Researcher: The target is a tetratricopeptide repeat protein from Phycisphaerae: MSERIEQLQKLLETDPNDPFCLYGLAQEYGKEDDHEQAVAWYDRTLEADANYCYAYYHKAKSLDELDRTEEARETLERGIERAQAVGDEKALGELAGYLDALT

The starting nanobody is: QVQLQESGGGLVQPGGSLRLSCIASGRTSSLSFMGWFRQVPGKERTFVSGILWRSGLTYYVNSVKGRFTISRDRAKNTVYLQMNSLKPEDTAVYYCAAYDSRSERFYWGQGTQVTVSS

Predicted complex (target, then binder):
């Protein structure tokens, strides 16, 4: 059992919708190769903050690892839309670059 | 390492059309996205339109959908923006942008002025 996952879950007891903690939890599950849980926690991150642009990127990576490639493309397209809407040029480029590599 | 050269800007009446071009040169083998941003003096640069280099998928800000069309010619390393039904609010300096996946950075052109006078 990951000690970091337990720590993040305890922090979420105090603030269940903190997108930074939700994102961190998703990343920890990704490091454990539990991509199903990673995707679920990236979804929770995006529910809390739809403009968390890097959550789209890393959710797509986990989806791709699960061989859910069409969902990964859709996720990246959503991320591109959000990145351009909020003016995050760096995220826009990284999301677009990944989507282009998947095609 | 990537140079971008825009052309096609100018002065046009409302309702008119212009076609912007941007040629990429230098180390272009890793370009994954090209597009256009625009800037009004005193405001931040904003996205207009972009195209994924390999797939050809296109993106537009809502205010230009149906009026602007982006396209590319991969053999010429060129992206185009066809701008129809131009409005005074389209007046801006238009910058070509290209994202290089190898260096993980955008390259920018010098900009071309588009002026729509009422």
């Amino acid at each position: 059992m990951s000690e970091r996952i337990e720590q993040l879950q305890k922090l979420l007891e105090t603030d269940p919708n903190d997108p930074f903690c939700l994102y961190g939890l998703a990343q920890e599950y990704g490091k454990e190769d539990d991509h199903e849980q990673a995707v679920a926690w990236y979804d929770r991150t995006l529910e809390a903050d739809a403009n968390y642009c890097y959550a789209y990127y890393h959710k797509a990576k986990s989806l791709d690892e699960l061989d859910r490639t069409e969902e990964a493309r859709e996720t990246l397209e959503r991320g591109i839309e959000r990145a351009q809407a909020v003016g995050d040029e760096k995220a826009l480029g990284e999301l677009a670059g990944y989507l282009d590599a998947l095609t | 390492q990537v140079q971008l050269q825009e052309s096609g800007g100018g002065l046009v009446q409302p309702g008119g059309s212009l076609r912007l071009s941007c040629i990429a040169s230098g180390r272009t083998s890793s370009l994954s996205f090209m597009g256009w941003f625009r800037q009004v003096p005193g405001k931040e640069r904003t996205f207009v339109s972009g195209i994924l280099w390999r797939s050809g998928l296109t993106y537009y800000v809502n205010s230009v959908k149906g009026r602007f069309t982006i396209s590319r010619d991969r053999a010429k390393n060129t992206v185009y923006l066809q701008m129809n039904s131009l409005k005074p609010e389209d007046t801006a300096v238009y910058y070509c942008a290209a994202y290089d996946s190898r260096s993980e950075r955008f390259y920018w052109g010098q900009g071309t002025q588009v002026t729509v006078s009422s």

Modeller: All structures and binding effects here are computed predictions, so experiments might show something different.

Researcher: Numbering sequentially along each chain, does predicted binding survive changing the binder's serine 32 to arginine?

Modeller: Yes, it is predicted to stay intact. Ser32, in CDR1, rests against the target's Asp100. Arginine keeps that contact and also reaches Gly97, but forms no salt bridge with the aspartate. The extra reach brings no clear gain, so serine stays.

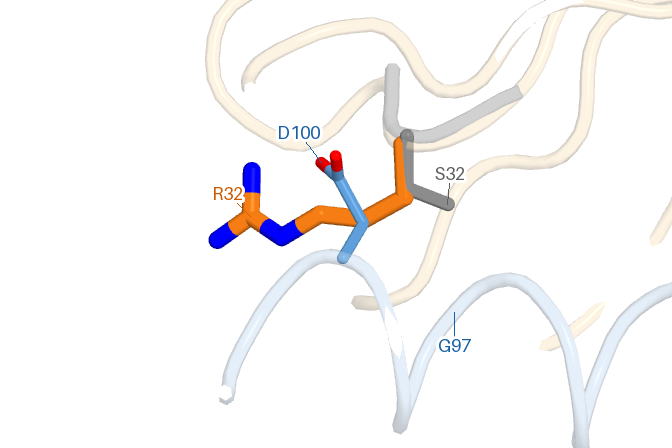
Serine 32 to arginine beside the target's Gly97 and Asp100, with the old side chain gray, the new one orange and target residues blue. In every panel, a dashed line is a polar contact in that particular model; the text follows the consensus of the predictions, so the two can differ.

Researcher: Imagine a version differing only by leucine 57 to lysine. How would its affinity compare?

Modeller: Its predicted affinity is higher. Leu57, in CDR2, only grazes the target's Glu77, whereas lysine lies against it. A long, positive side chain plausibly suits this acidic neighbour, though no salt bridge appears at this step. The binder's Ser55 loses a backbone hydrogen bond to the target's Asp100, yet the lysine version becomes the current lead.

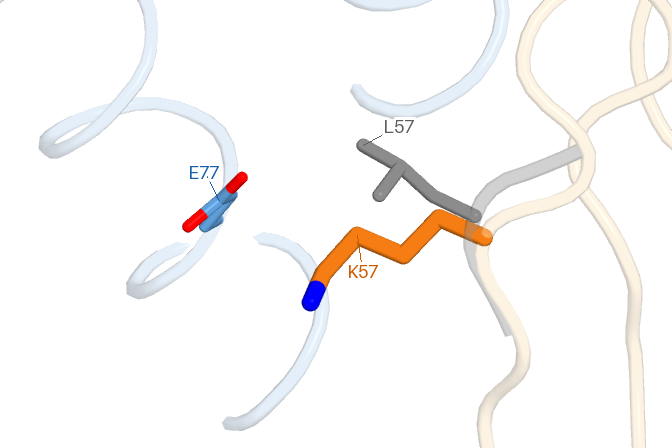
Leucine 57 to lysine beside the target's Glu77.

Researcher: Would you rate leucine 52 to phenylalanine as positive, negative or null for affinity?

Modeller: Strongly negative, the prediction says. Leu52, in CDR2, sits against the target's Ala96 and Leu99, a hydrophobic patch on a helix. With phenylalanine, the binder has no reliable placement, so there are no new contacts to read. The rigid ring may be too bulky for the space, and leucine stays.

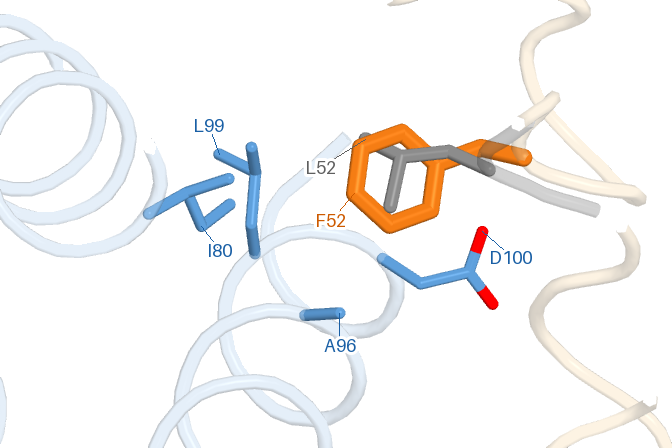
Leucine 52 to phenylalanine near the target's Ile80, Ala96, Leu99 and Asp100.

Researcher: Is the binder worse than the current lead after serine 101 to glycine?

Modeller: Yes, it is predicted to bind worse. Ser101, in CDR3, brushes the target's Gly97, while glycine makes no lasting contact. The binder's Arg54 gains a salt bridge with the target's Asp100, but that does not compensate. Removing the side chain may loosen the loop as well as losing the contact, and the substitution is dropped.

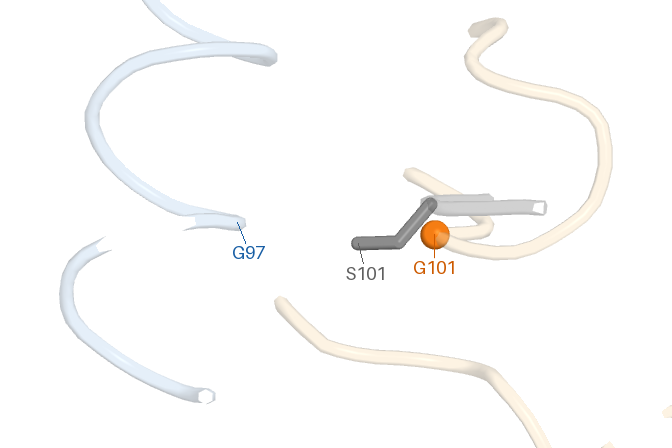
Serine 101 to glycine near the target's Gly97.

Researcher: Does lysine 57 to arginine make a better binder than the current lead?

Modeller: No, they are predicted to be on par. Arginine lies against the target's Glu77 as lysine does, and adds a salt bridge to it. Such a pair may be worth little if water competes for both charges. Lysine stays.

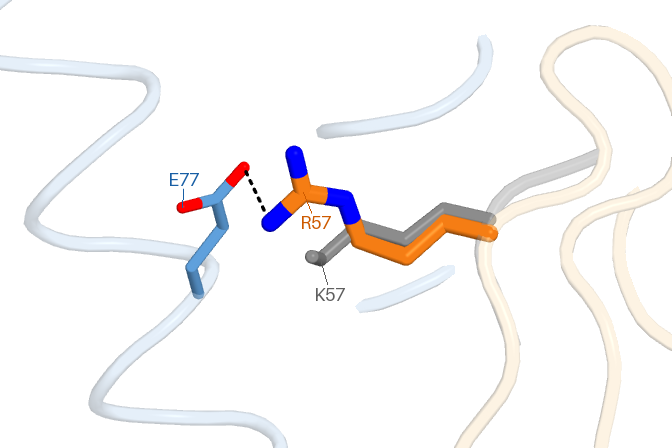
Lysine 57 to arginine beside the target's Glu77.

Researcher: Does binding survive tyrosine 99 to asparagine together with serine 101 to alanine?

Modeller: No, predicted binding weakens sharply. In CDR3, Tyr99 covers the target's Gly93 and Glu94, and Ser101 just reaches Gly97. The double variant cannot be placed with confidence. I suspect the loss of the ring, since a glycine leaves the helix surface open to a flat side chain, but this step cannot separate the substitutions. Neither is kept.

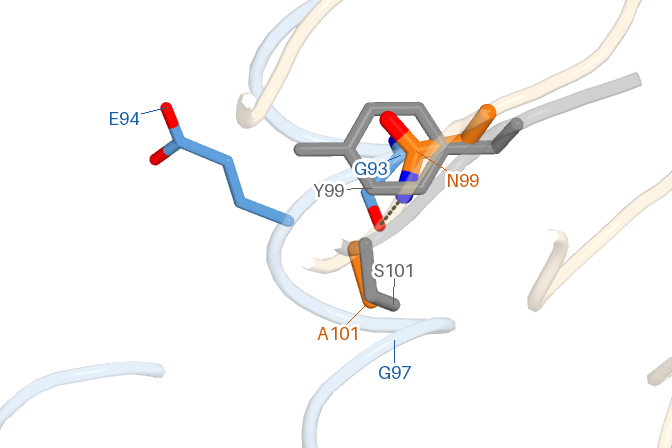
Tyrosine 99 to asparagine and serine 101 to alanine near the target's Gly93, Glu94 and Gly97.

Researcher: Suppose the only difference from the current lead is serine 101 to asparagine. How does affinity compare?

Modeller: It is computed to be higher. Where serine hardly meets the target's Gly97, asparagine packs against it and hydrogen bonds to its backbone. The longer amide side chain seems able to span a gap that serine and glycine leave open. The binder's Tyr99 now also touches Gly97, and its Arg54 meets the target's Thr103. This becomes the current lead.

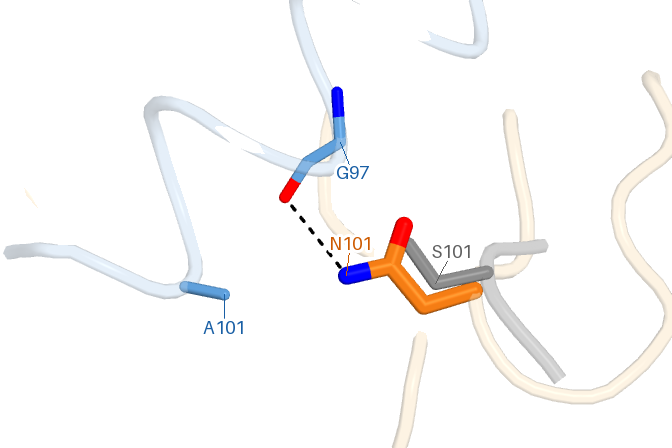
Serine 101 to asparagine beside the target's Gly97 and Ala101.

Researcher: Is serine 55 to arginine positive, negative or null?

Modeller: Most likely null for predicted affinity. Ser55, in CDR2, skims the target's Asp100 and Thr103. Arginine contacts the target's Leu99 and makes a backbone hydrogen bond to Asp100, but brings its positive charge close to the target's Arg73. The binder's Arg54 also loses its packing against Thr103. The gains and costs may cancel, and serine stays.

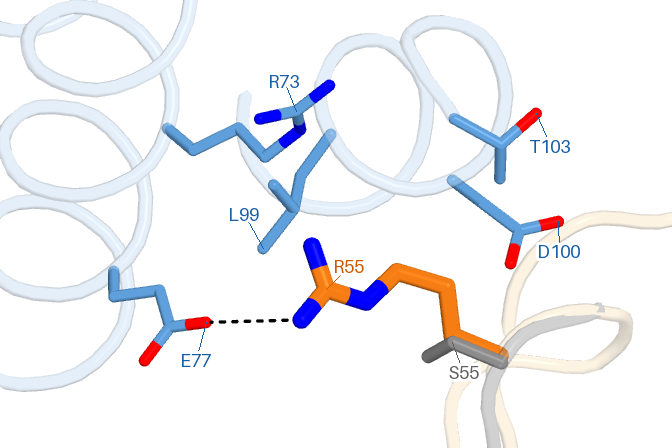
Serine 55 to arginine near the target's Arg73, Leu99, Asp100 and Thr103.

Researcher: Does tyrosine 99 to glutamine leave us with a worse binder?

Modeller: Yes, a far worse one in the prediction. The binder's Tyr99 spans the target's Gly93, Glu94 and Gly97, and with glutamine no dependable binding arrangement emerges. This time the position changes alone, which supports the idea that a flexible polar chain cannot replace a broad ring here. The current lead is unchanged.

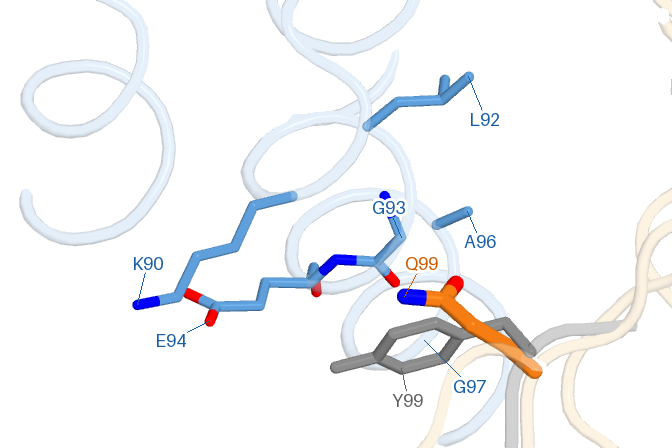
Tyrosine 99 to glutamine, laid onto the earlier design's pose near the target's Gly93, Glu94 and Gly97.

Researcher: With tyrosine 99 to tryptophan and phenylalanine 106 to tryptophan, is it a better binder than the current lead?

Modeller: Yes, it is predicted to be the better binder. Trp99 keeps the contacts with the target's Gly93 and Glu94, trades Gly97 for Lys90, and hydrogen bonds to the Gly93 backbone. Also in CDR3, Phe106 rests only on Gly93, whereas Trp106 covers the target's Glu89, Leu92 and Gly93 and hydrogen bonds to the Glu89 backbone.

Tryptophan offers a wide face and a ring NH, which probably suits this accessible stretch of helix backbone. Neither substitution can be credited alone, and both enter the current lead.

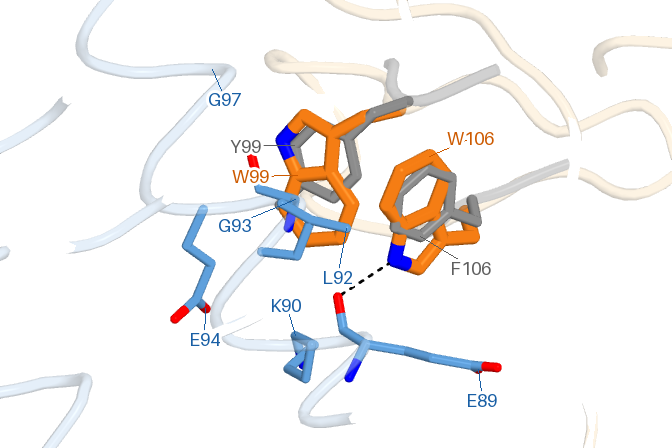
Tyrosine 99 to tryptophan and phenylalanine 106 to tryptophan against the target's Glu89, Lys90, Leu92, Gly93 and Glu94.

Researcher: Does binding come through serine 55 to alanine intact?

Modeller: Yes, intact according to the prediction. Serine only skims the target's Asp100 and Thr103, while alanine makes a backbone hydrogen bond to the first and packs against the second. Meanwhile, the binder's Arg54 loses its packing and hydrogen bond with Thr103. The loop seems merely to redistribute its contacts, so serine stays.

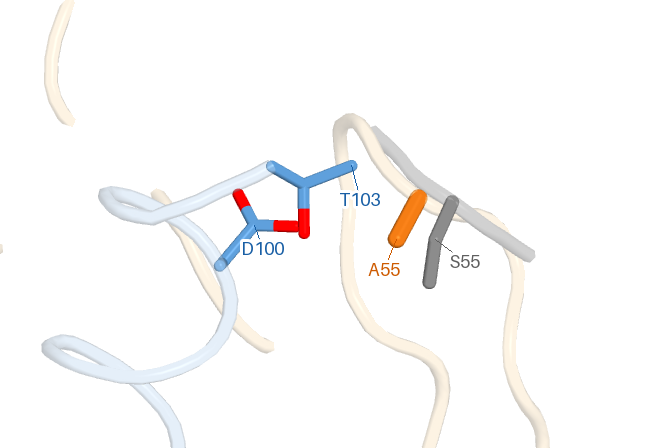
Serine 55 to alanine beside the target's Asp100 and Thr103.

Researcher: Picture the current lead with just serine 103 to alanine. Where does its affinity fall?

Modeller: Predicted affinity is roughly unchanged. Neither residue at this CDR3 position keeps in contact with the target, so the hydroxyl apparently contributes little. The substitution is not adopted.

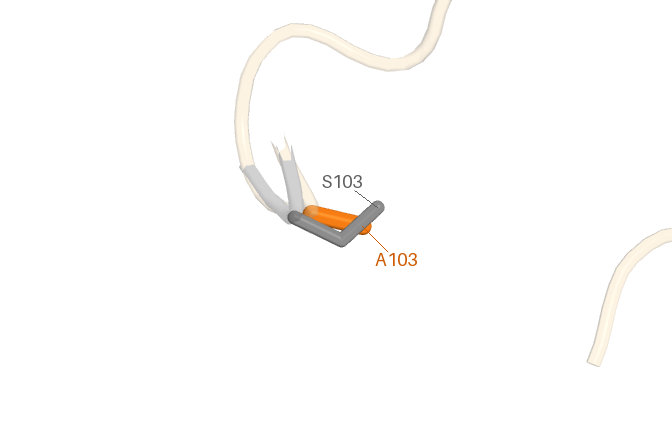
Serine 103 to alanine, with no target residue close enough to be drawn.

Researcher: How do you rate serine 55 to alanine combined with glutamate 104 to asparagine?

Modeller: Null, most likely, for computed affinity. Ala55 again engages the target's Asp100 and Thr103, while the binder's Arg54 stops packing against Thr103. In CDR3, Glu104 only brushes the target's Lys90, whereas asparagine touches and hydrogen bonds to the target's Glu94. Since the alanine is neutral alone, that new bond appears to add little. Neither is carried forward.

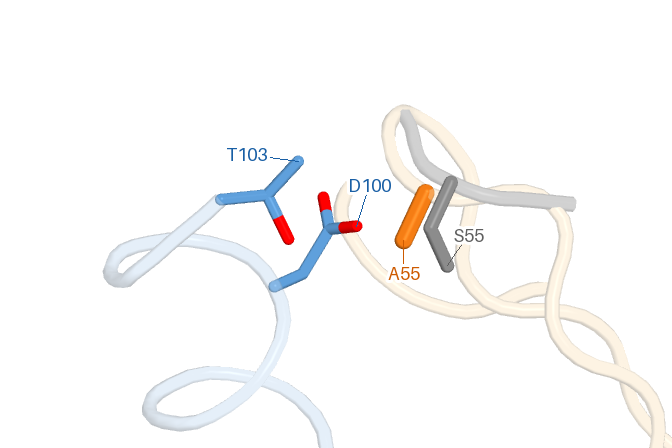
Serine 55 to alanine near the target's Asp100 and Thr103.

Researcher: Is the binder any worse after arginine 102 to aspartate?

Modeller: No, it is expected to bind about the same. Neither side chain at this CDR3 position has a persistent target contact, which probably explains why even reversing the charge matters so little. Arginine stays.

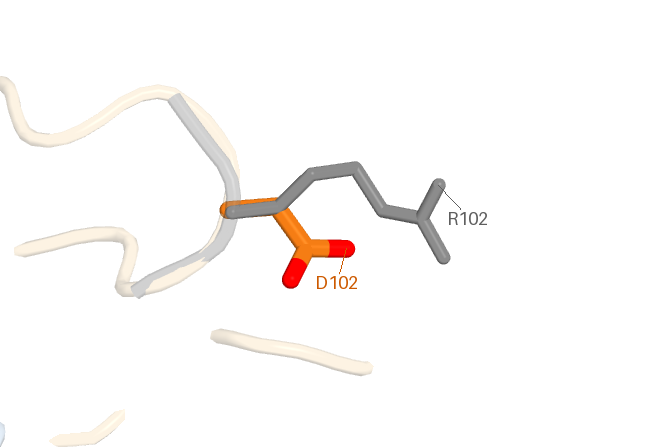
Arginine 102 to aspartate, with no target residue near enough to be shown.

Researcher: Does arginine 54 to proline, along with serine 55 to alanine, beat the current lead?

Modeller: No, it is predicted to be a poorer binder. Arg54, in CDR2, packs against the target's Asp100 and Thr103, hydrogen bonding through its own backbone to Asp100 and also to the backbone of Thr103. Proline keeps only the Asp100 packing, Ala55 hardly reaches Thr103, and the binder's Trp53 loses its backbone hydrogen bond to Asp100.

Because the alanine is harmless alone, proline is the likely cause: it has no backbone NH to donate and constrains the loop. Both substitutions are dropped.

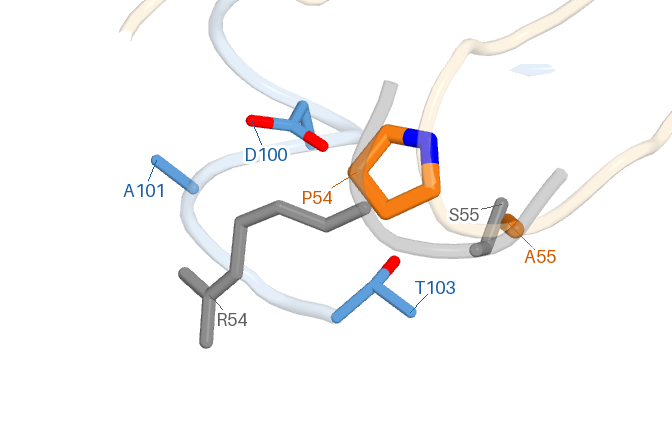
Arginine 54 to proline and serine 55 to alanine near the target's Asp100, Ala101 and Thr103.

Researcher: Does binding hold up under phenylalanine 33 to leucine and tyrosine 59 to tryptophan?

Modeller: Yes, it is modelled as about the same. In CDR1, leucine meets the target's Leu92 and Ala96 just as Phe33 does. In CDR2, Trp59 keeps tyrosine's contact with the target's Ile80 and adds Leu99, while the binder's Trp53 loses its backbone hydrogen bond to Asp100. These hydrophobic sites seem tolerant, though opposing effects could be hidden in the pair. Neither is kept.

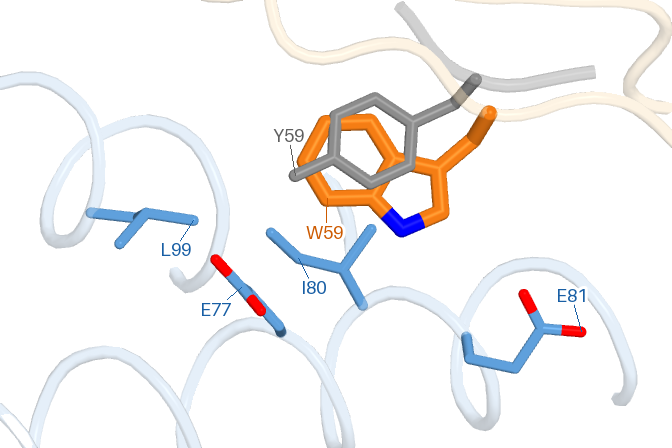
Tyrosine 59 to tryptophan near the target's Ile80 and Leu99.

Researcher: Take a version differing only by leucine 52 to alanine. How does its affinity compare?

Modeller: Predicted affinity is lower. Leucine touches the target's Ala96, Leu99 and Asp100, but alanine reaches only Asp100, and the binder shifts. Its Ser32 moves from Asp100 to Gly97 and its Phe33 from Leu92 to Gly93. In the framework, Phe47 gains contact with the target's Glu89, while Arg45 loses its salt bridge to that residue. With alanine apparently too small and phenylalanine too bulky, leucine stays.

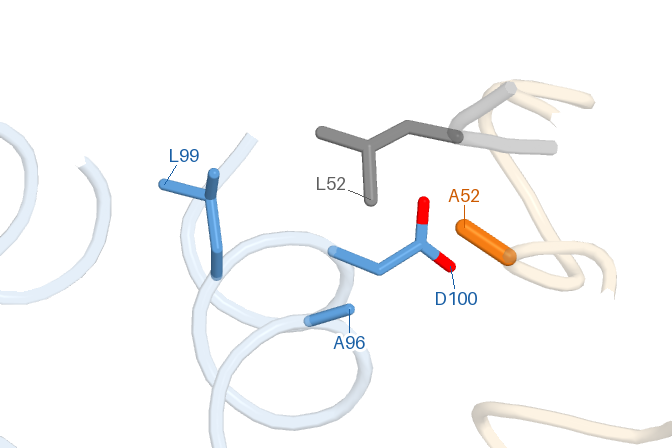
Leucine 52 to alanine near the target's Ala96, Leu99 and Asp100.

Researcher: Is returning lysine 57 to leucine positive, negative or null?

Modeller: Most likely null, by the prediction. In the current lead, Lys57 both packs against the target's Glu77 and forms a salt bridge with it, while leucine makes only glancing contact. The contacts do not explain why losing this costs so little when introducing lysine helped earlier. Lysine stays, but its benefit is uncertain and may depend on the rest of the binder.

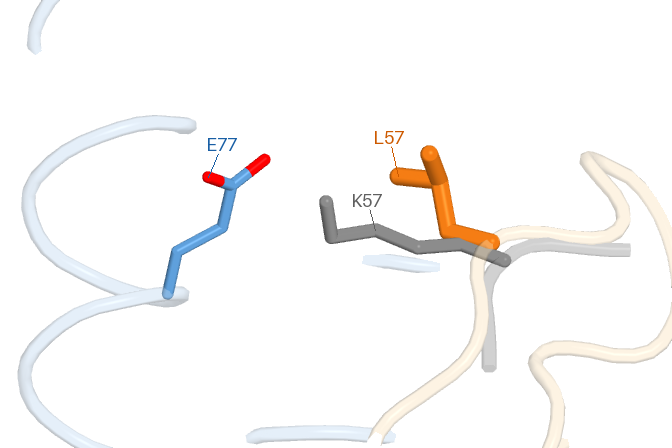
Lysine 57 to leucine beside the target's Glu77.

Researcher: Which design is best overall?

Modeller: The one carrying leucine 57 to lysine, tyrosine 99 to tryptophan, serine 101 to asparagine and phenylalanine 106 to tryptophan. It is predicted to bind far better than the starting nanobody, with a confidently modelled interface.

Its sequence is: QVQLQESGGGLVQPGGSLRLSCIASGRTSSLSFMGWFRQVPGKERTFVSGILWRSGKTYYVNSVKGRFTISRDRAKNTVYLQMNSLKPEDTAVYYCAAWDNRSERWYWGQGTQVTVSS

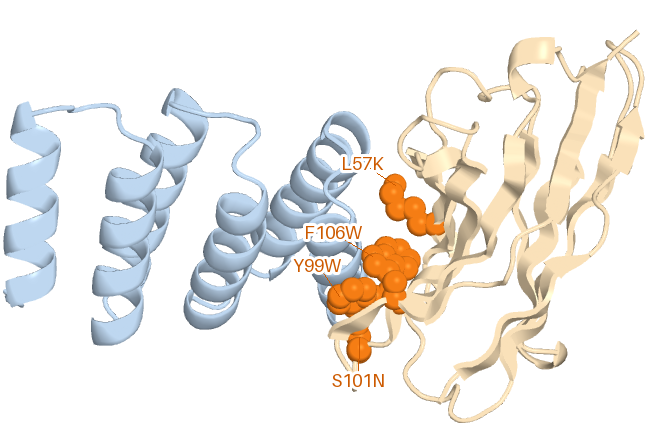
The whole final complex, with the target pale blue, the binder pale orange and side chains that differ from the start as orange spheres.

Researcher: What does this target want from a binder?

Modeller: The predictions favor close coverage of the target's helix from Glu89 to Asp100, with hydrogen bonds to its backbone. That means large aromatics at binder positions 99 and 106, where paired tryptophans do best around the target's Gly93, and asparagine at 101 to reach Gly97. Position 52 favors leucine's intermediate size against the target's Ala96 and Leu99, and the backbone at 53 and 54 should remain able to bond with Asp100.

Around this core, the binder's Phe33, Phe47 and Tyr59 supply hydrophobic packing, while its Phe37, Arg45 and Trp108 meet the target's Glu89. Lysine or arginine at 57 suits the target's Glu77, though it appears dispensable in the final design.

The predictions argue against a polar amide replacing the ring at binder position 99, phenylalanine or alanine at 52, glycine at 101 and probably proline at 54. The substitutions tried at 32, 55 and 102 to 104 offer little, and an added salt bridge or side-chain contact does not by itself mean better predicted binding.